The target is the acyl carrier protein of Catenibacillus scindens.

Target sequence: MEFEKLKKIIADTLNTDGEAITMDTHLINDLGADSLDLLQISMAVEREFDIEIPEDQMDALCQVRGAVDYIRHIAGK

Starting nanobody, numbered sequentially rather than by an antibody scheme: QVQLVESGGGLVQVGGSLRLSCVVSGSVSSMPILGWYRQAPGKRREMVADIFGLSIKNYAGSVKGRFTISRDNAKKTSYLQMNNVKPEDTGVYYCRLVNYGDYWGQGTQVTVSS

Modelled complex:
Amino acid sequence: MEFEKLKKIIADTLNTDGEAITMDTHLINDLGADSLDLLQISMAVEREFDIEIPEDQMDALCQVRGAVDYIRHIAGK
Amino acid sequence: QVQLVESGGGLVQVGGSLRLSCVVSGSVSSMPILGWYRQAPGKRREMVADIFGLSIKNYAGSVKGRFTISRDNAKKTSYLQMNNVKPEDTGVYYCRLVNYGDYWGQGTQVTVSS
């Protein structure tokens, strides 16, 4: 499931408790991610799901729901 | 073979404006983070602003509301618009590209005169 994989990536990158992460979590506002954190998360997502995230889609990664929706769009249709 | 070249630095009066440009050249597959840093004599290089993706902007507290970072992907260029400059804005300004590499320009001097 895409959400559970994304939750682990975020928790590992930010050194935070993944159980508090929900579909409504904001990576910057709620978890304090900086630009380098966001880059690390984006790279881990690309590896986990075997995708490339274009620059114009990276803004969607800031919210868990946006990231999950994008990953589902690419992977499953 | 990635190169970053800053331009637009110079002398500016207190309260004035200046726009810095950074052109990225060479074989670059993506530019997920473009940033501007500065270093005054005797001080550490500090982040001024960066942009993640197209719209996620971050600023040092000392410049928030006065400086604006932007980018033009077609020109592979980032910009730092500096408004209402203060003497503490004096320093060498460096642009930075972070992807799976980490690249810096050579720097451009900004001097704020009173």

Every structure and binding change described here is a computational prediction, not an observation.

The first trial puts lysine in place of Ser55 and phenylalanine in place of Ile56, both in the nanobody's CDR2. The serine hydrogen-bonds to target Asp59, and the isoleucine rests against target Asp59 and Cys62. The pair is predicted to diminish binding. Lys55 keeps only the backbone bond, without forming a salt bridge, and Phe56 turns toward target Ile28. Losing the original fit around Asp59 may explain the decline, and the starting design remains the running best.

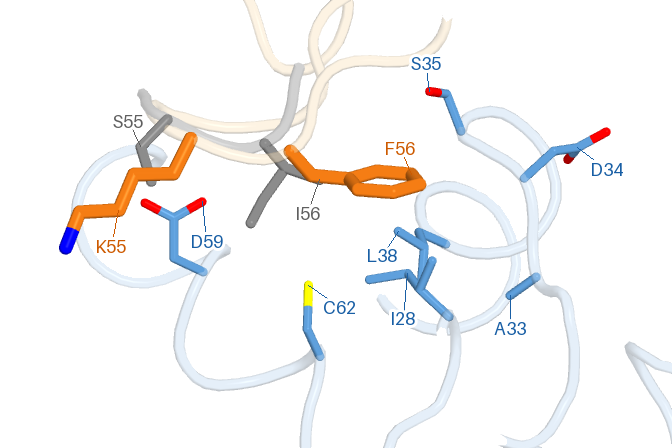
Lys55 and Phe56 near target Ile28, Asp59 and Cys62, with old side chains gray, new ones orange and target residues blue. Only one of the repeated predictions is pictured each time, with dashes for its possible hydrogen bonds; a bond that most other predictions lack is treated as absent in the text.

Next come lysine in place of Pro32, in CDR1, and tyrosine in place of Ser55. The proline touches target Leu39 and Met58, while the serine bonds to target Asp59. These mutations are predicted to boost binding, and both enter the running best. Lys32 retains the nonpolar contacts and adds a salt bridge to target Glu46, and Tyr55 lies against target Asp56 and Asp59. Lysine's hydrocarbon stem and charged tip plausibly suit a greasy patch bordered by an acid, although either mutation could carry the gain.

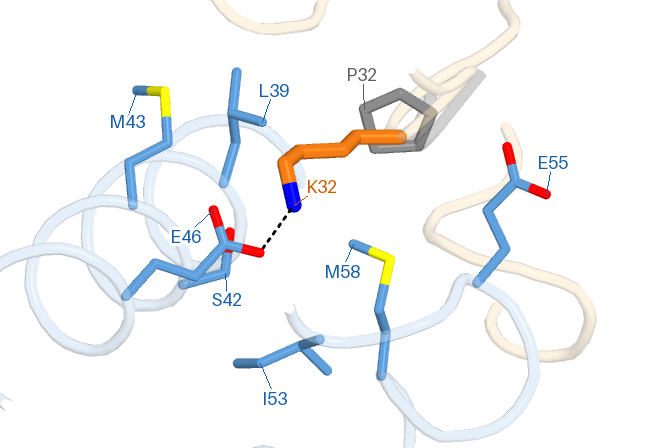
Position 32 changed to lysine, with target Leu39, Glu46 and Met58.

In CDR3, tryptophan is tried in place of Tyr100, which touches target Met43 and hydrogen-bonds to target Glu46. The change is computed to be unfavorable. Tryptophan still meets Met43 but loses the bond, suggesting that tyrosine's hydroxyl is worth more than a larger ring.

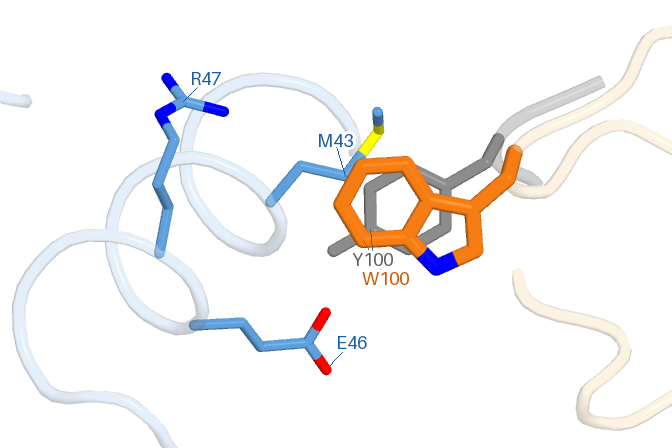
Tryptophan at position 100, beside target Met43, Glu46 and Arg47.

Isoleucine in place of Met31 is then combined with tyrosine in place of Lys32. The methionine bonds through its backbone to target Glu55, and the lysine spans target Leu39, Met58 and Glu46. Binding is predicted to diminish sharply. The loop sits differently, with Ile31 occupying much of the lysine's former site and Tyr32 only grazing the target. The lost salt bridge and backbone bond are likely costs.

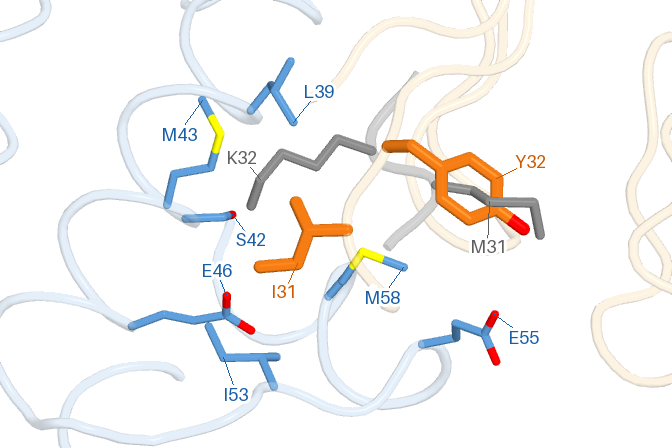
Ile31 and Tyr32 near target Leu39, Glu46 and Met58, with the old binder laid onto the new pose.

The next trial places leucine at Phe52 and arginine at Leu54, in CDR2. The phenylalanine covers target Leu38, Leu39 and Met58, while Leu54 touches target Glu55 and Asp56 and shares a backbone hydrogen bond with Glu55. This is predicted to be severely damaging. Leu52 no longer reaches Leu39, and Arg54 retains only the Asp56 contact. Positive charge near acidic residues apparently cannot make up for a looser fit.

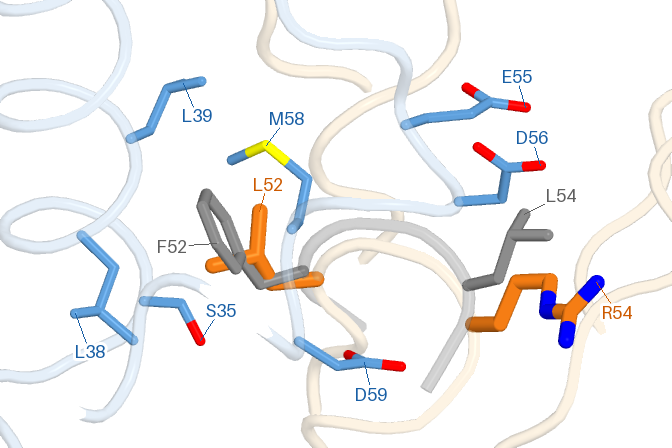
Leu52 and Arg54 with target Leu38, Leu39, Glu55, Asp56 and Met58.

Glutamate in place of Gly53 is paired with lysine in place of Tyr100. The CDR2 glycine lightly brushes target Glu55 and Met58, and the tyrosine engages target Met43 and Glu46. The result is computed to be highly unfavorable. No reliable pose emerges, so the reason is conjecture: glutamate may crowd a tight spot and repel Glu55, while lysine gives up the aromatic ring.

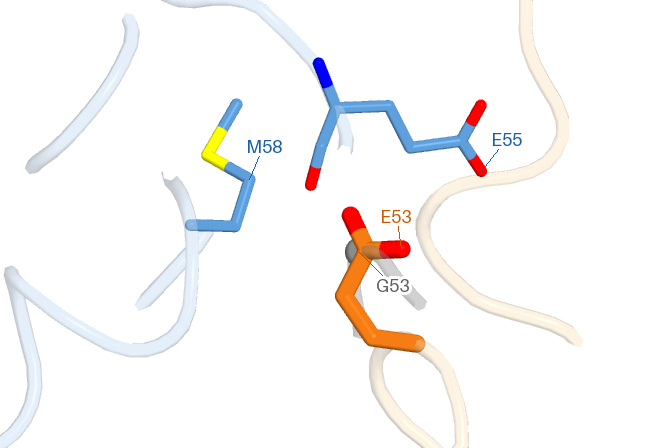
Position 53 changed to glutamate, near target Glu55 and Met58.

Another trial has glutamate in place of Phe52 and asparagine in place of Leu54. The old residues cover the target's Leu38, Leu39 and Met58 patch and its Glu55 and Asp56 loop, respectively. A large loss of binding is predicted, and the nanobody cannot be placed with confidence. Burying a carboxylate against nonpolar side chains would be costly, though the asparagine may also contribute.

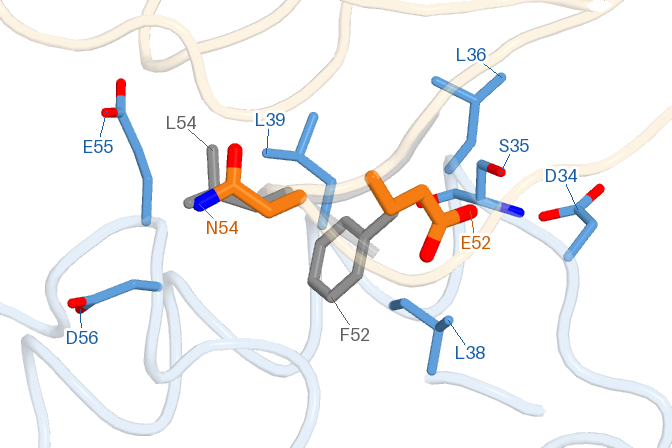
Glu52 and Asn54 near target Leu38, Leu39 and Glu55, with the variant laid onto the earlier design's pose.

Threonine is then tried in place of Ser30, a CDR1 residue that only skims target Glu55. This is predicted to be advantageous and joins the running best. Thr30 hydrogen-bonds to target Glu52 and touches target Glu55 and Met58. Nearby, the nanobody's Lys32 gains a bond to target Ser42, while its Phe52 slips off target Leu39. The added methyl group probably fills space and helps orient the hydroxyl.

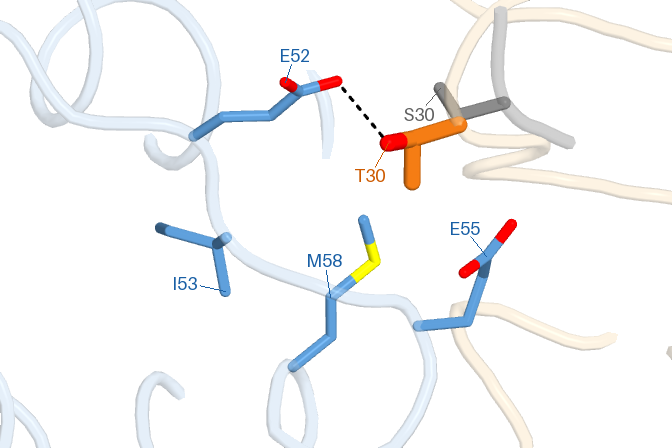
Threonine at position 30, with target Glu52, Glu55 and Met58.

Serine in place of Ile56 comes with glutamine in place of Asn58, both in CDR2. The isoleucine contacts target Asp59 and Cys62, and the asparagine hardly reaches target Ser35. The pair is predicted to be tolerated, with no clear gain, and is not kept. Ser56 hydrogen-bonds to Asp59, and Gln58 touches target Asp34. The new polar contacts seem roughly to offset the lost packing.

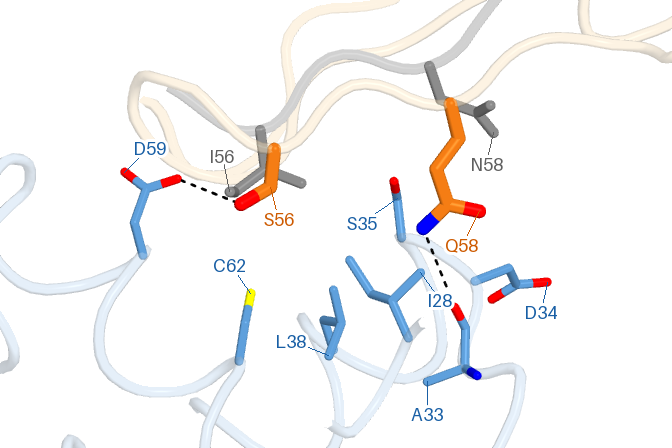
Ser56 and Gln58 near target Asp34, Ser35, Asp59 and Cys62.

Leucine is tested in place of Gly53, which makes only glancing contact with target Glu55 and Met58. It is predicted to be severely damaging, and no dependable pose is found. Since this mutation is alone and uncharged, the position probably lacks room for a bulky side chain or needs glycine's backbone flexibility.

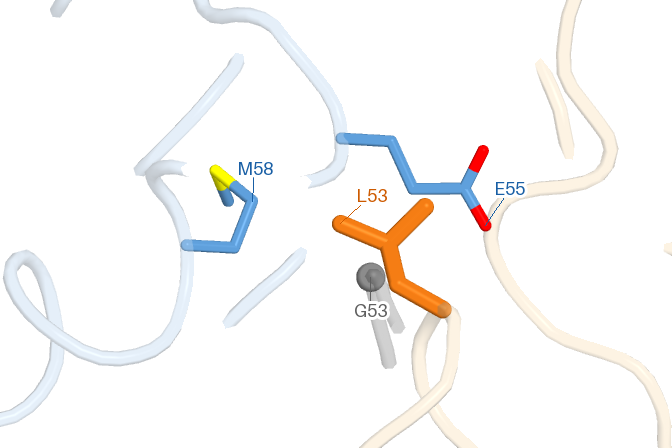
Leucine at position 53, beside target Glu55 and Met58.

Two earlier mutations now meet: isoleucine in place of Met31, whose backbone bonds to target Glu55, and serine in place of Ile56, which touches target Asp59 and Cys62. Predicted binding is essentially unchanged, and the running best stands. Ile31 preserves the backbone bond, and Ser56 again bonds to Asp59. That isoleucine is accommodated here points to Tyr32 as the likelier problem in their earlier pairing.

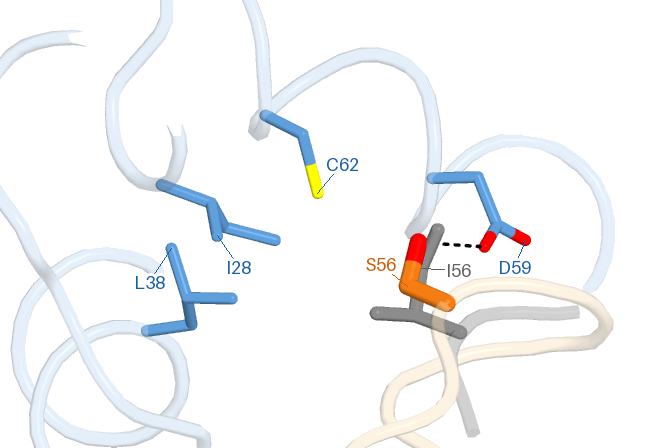
Position 56 changed to serine, with target Asp59 and Cys62.

Tyrosine in place of Ile56 also alters the residue lying against target Asp59 and Cys62. This mutation is computed to be unfavorable. The ring moves over to target Ile28 and Leu38, much as phenylalanine turned toward Ile28. An aromatic side chain may be too large to stay beside Asp59, where both isoleucine and serine fit.

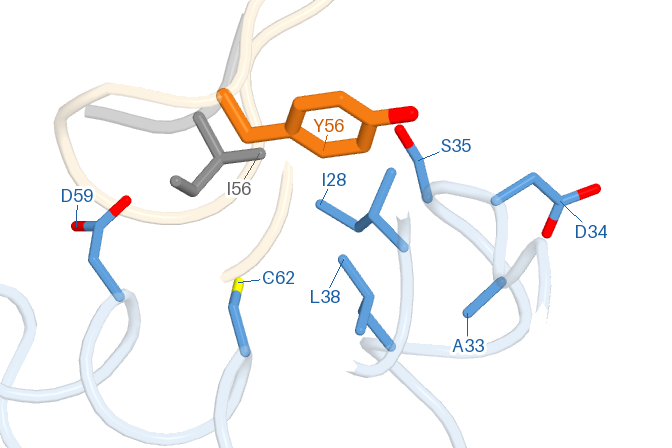
Tyrosine at position 56, among target Ile28, Leu38, Asp59 and Cys62.

The following trial puts glycine in place of Ile33 and glutamate in place of Tyr55. The CDR1 isoleucine sits against target Ser35, Leu36 and Leu39, and the tyrosine against target Asp56 and Asp59. Together they are predicted to diminish binding greatly, leaving no trustworthy pose. Glycine would remove nonpolar contact, and glutamate would set a negative charge beside the aspartates. Their shares cannot be separated.

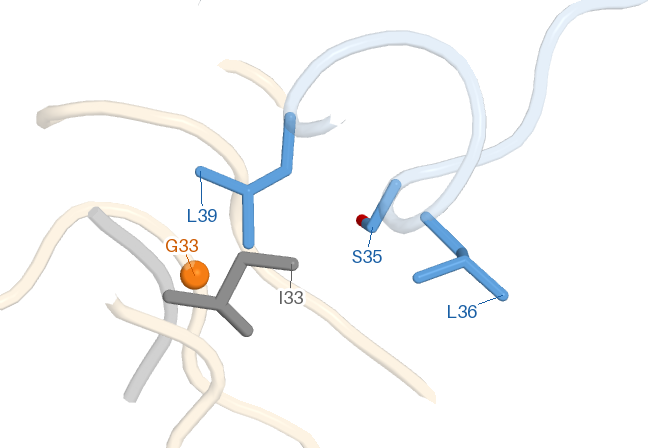
Position 33 changed to glycine, near target Ser35, Leu36 and Leu39.

Methionine in place of Lys32 is tried with tyrosine in place of Phe52. The lysine touches target Leu39, Met43 and Met58 and bonds to target Ser42 and Glu46; the phenylalanine meets target Leu38 and Met58. The combination is predicted to be damaging. Met32 keeps the nonpolar contacts but loses the polar ones, while Tyr52 adds hydrogen bonds to Ser42 and the Leu38 backbone. These apparently do not replace the salt bridge, though burying the hydroxyl may carry its own cost.

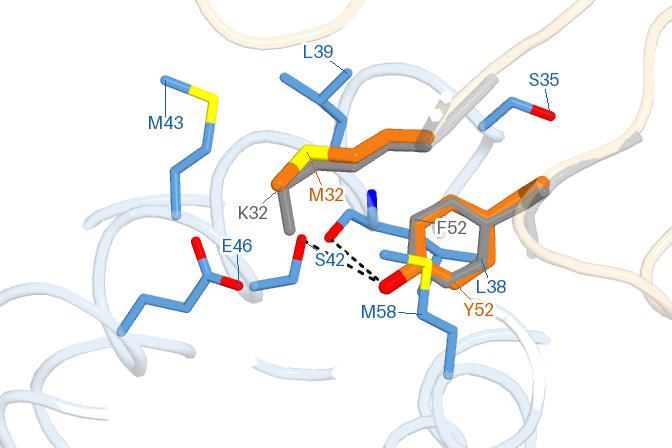
Met32 and Tyr52 with target Leu38, Leu39, Ser42, Glu46 and Met58.

Then come threonine in place of Asn58, which scarcely contacts target Ser35, and leucine in place of Val98, a CDR3 residue against target Leu39. The pair is computed to be favorable, and both pass into the running best. Thr58 hydrogen-bonds to Ser35, Leu98 stays on Leu39, and the nanobody's Phe52 now also touches target Ser42. The new bond, a snugger nonpolar fit or both could be responsible.

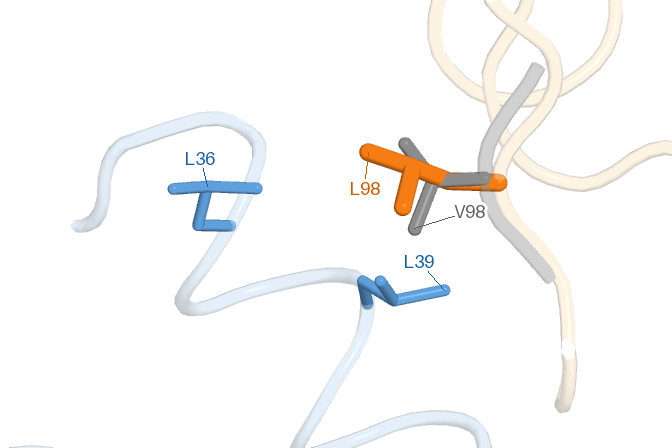
Position 98 changed to leucine, with target Leu36 and Leu39.

Histidine in place of Met31 accompanies tyrosine in place of Lys32. The old residues supply the backbone bond to target Glu55 and the contacts running from target Leu39 to Glu46. The predicted effect is highly damaging, and no convincing pose results. Tyrosine again removes the salt bridge and may fit the lysine's site poorly, although histidine's part is unknown.

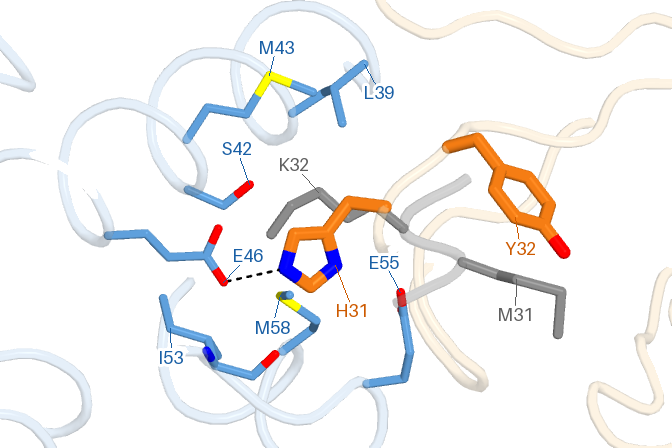
His31 and Tyr32 near target Leu39, Glu46, Glu55 and Met58.

Isoleucine is tried in place of Phe52, which lies against target Leu38, Ser42 and Met58. It is predicted to diminish binding steeply. Ile52 keeps Leu38 and Met58 but trades Ser42 for target Ser35, and the nanobody's Thr30 loses its contacts. Hydrophobicity alone seems insufficient: the flat ring may set how both loops sit on the target.

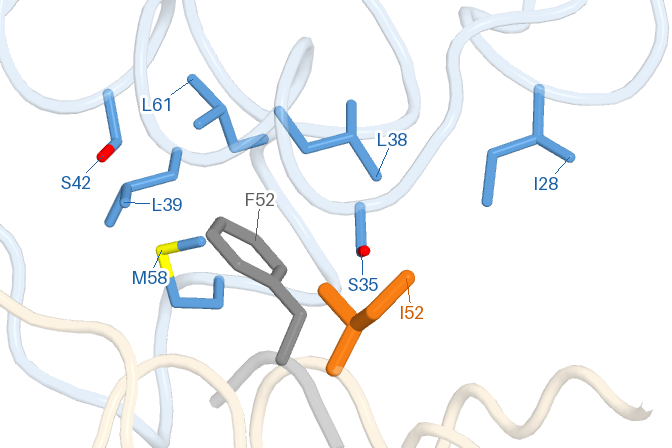
Isoleucine at position 52, among target Ser35, Leu38, Ser42 and Met58.

The best design overall carries Thr30, Lys32, Tyr55, Thr58 and Leu98. It has a confidently modelled interface and is predicted to bind far better than the starting nanobody.

Final sequence: QVQLVESGGGLVQVGGSLRLSCVVSGSVSTMKILGWYRQAPGKRREMVADIFGLYIKTYAGSVKGRFTISRDNAKKTSYLQMNNVKPEDTGVYYCRLLNYGDYWGQGTQVTVSS

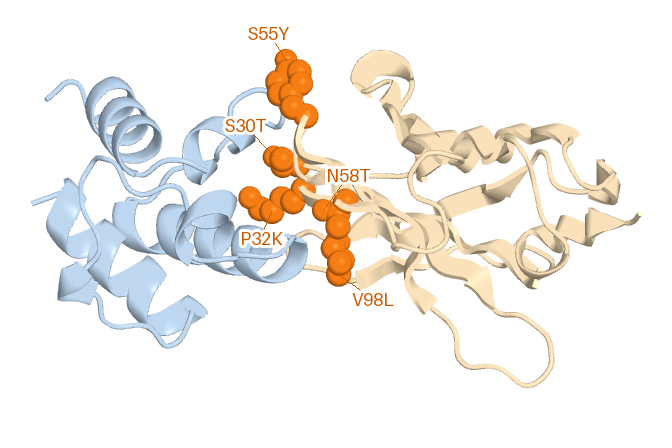
The final complex, with the target pale blue, the nanobody pale orange and side chains that differ from the start as orange spheres.

The predictions favor a binder that covers the target's nonpolar Leu38, Leu39, Met43 and Met58 while bonding to the polar residues around them. On the nanobody, that means phenylalanine at 52, supported by aliphatic Ile33, Leu54 and Leu98. Lysine at 32 and tyrosine at 100 each combine nonpolar contact with a polar tip for target Glu46. Threonine at 30 reaches target Glu52, while Asp50 and Thr58 bond to target Ser35. The backbones of nanobody positions 31 and 54 hold target Glu55, and Tyr55 with either isoleucine or serine at 56 meets target Asp59.

The predictions argue against bulk at Gly53, aromatic rings at 56, a branched aliphatic residue at 52 and losing the hydroxyl at 100. With less certainty, because those mutations came in pairs, they also disfavor giving up the charge at 32, stripping the side chain from 33 and bringing new carboxylates against this acidic target.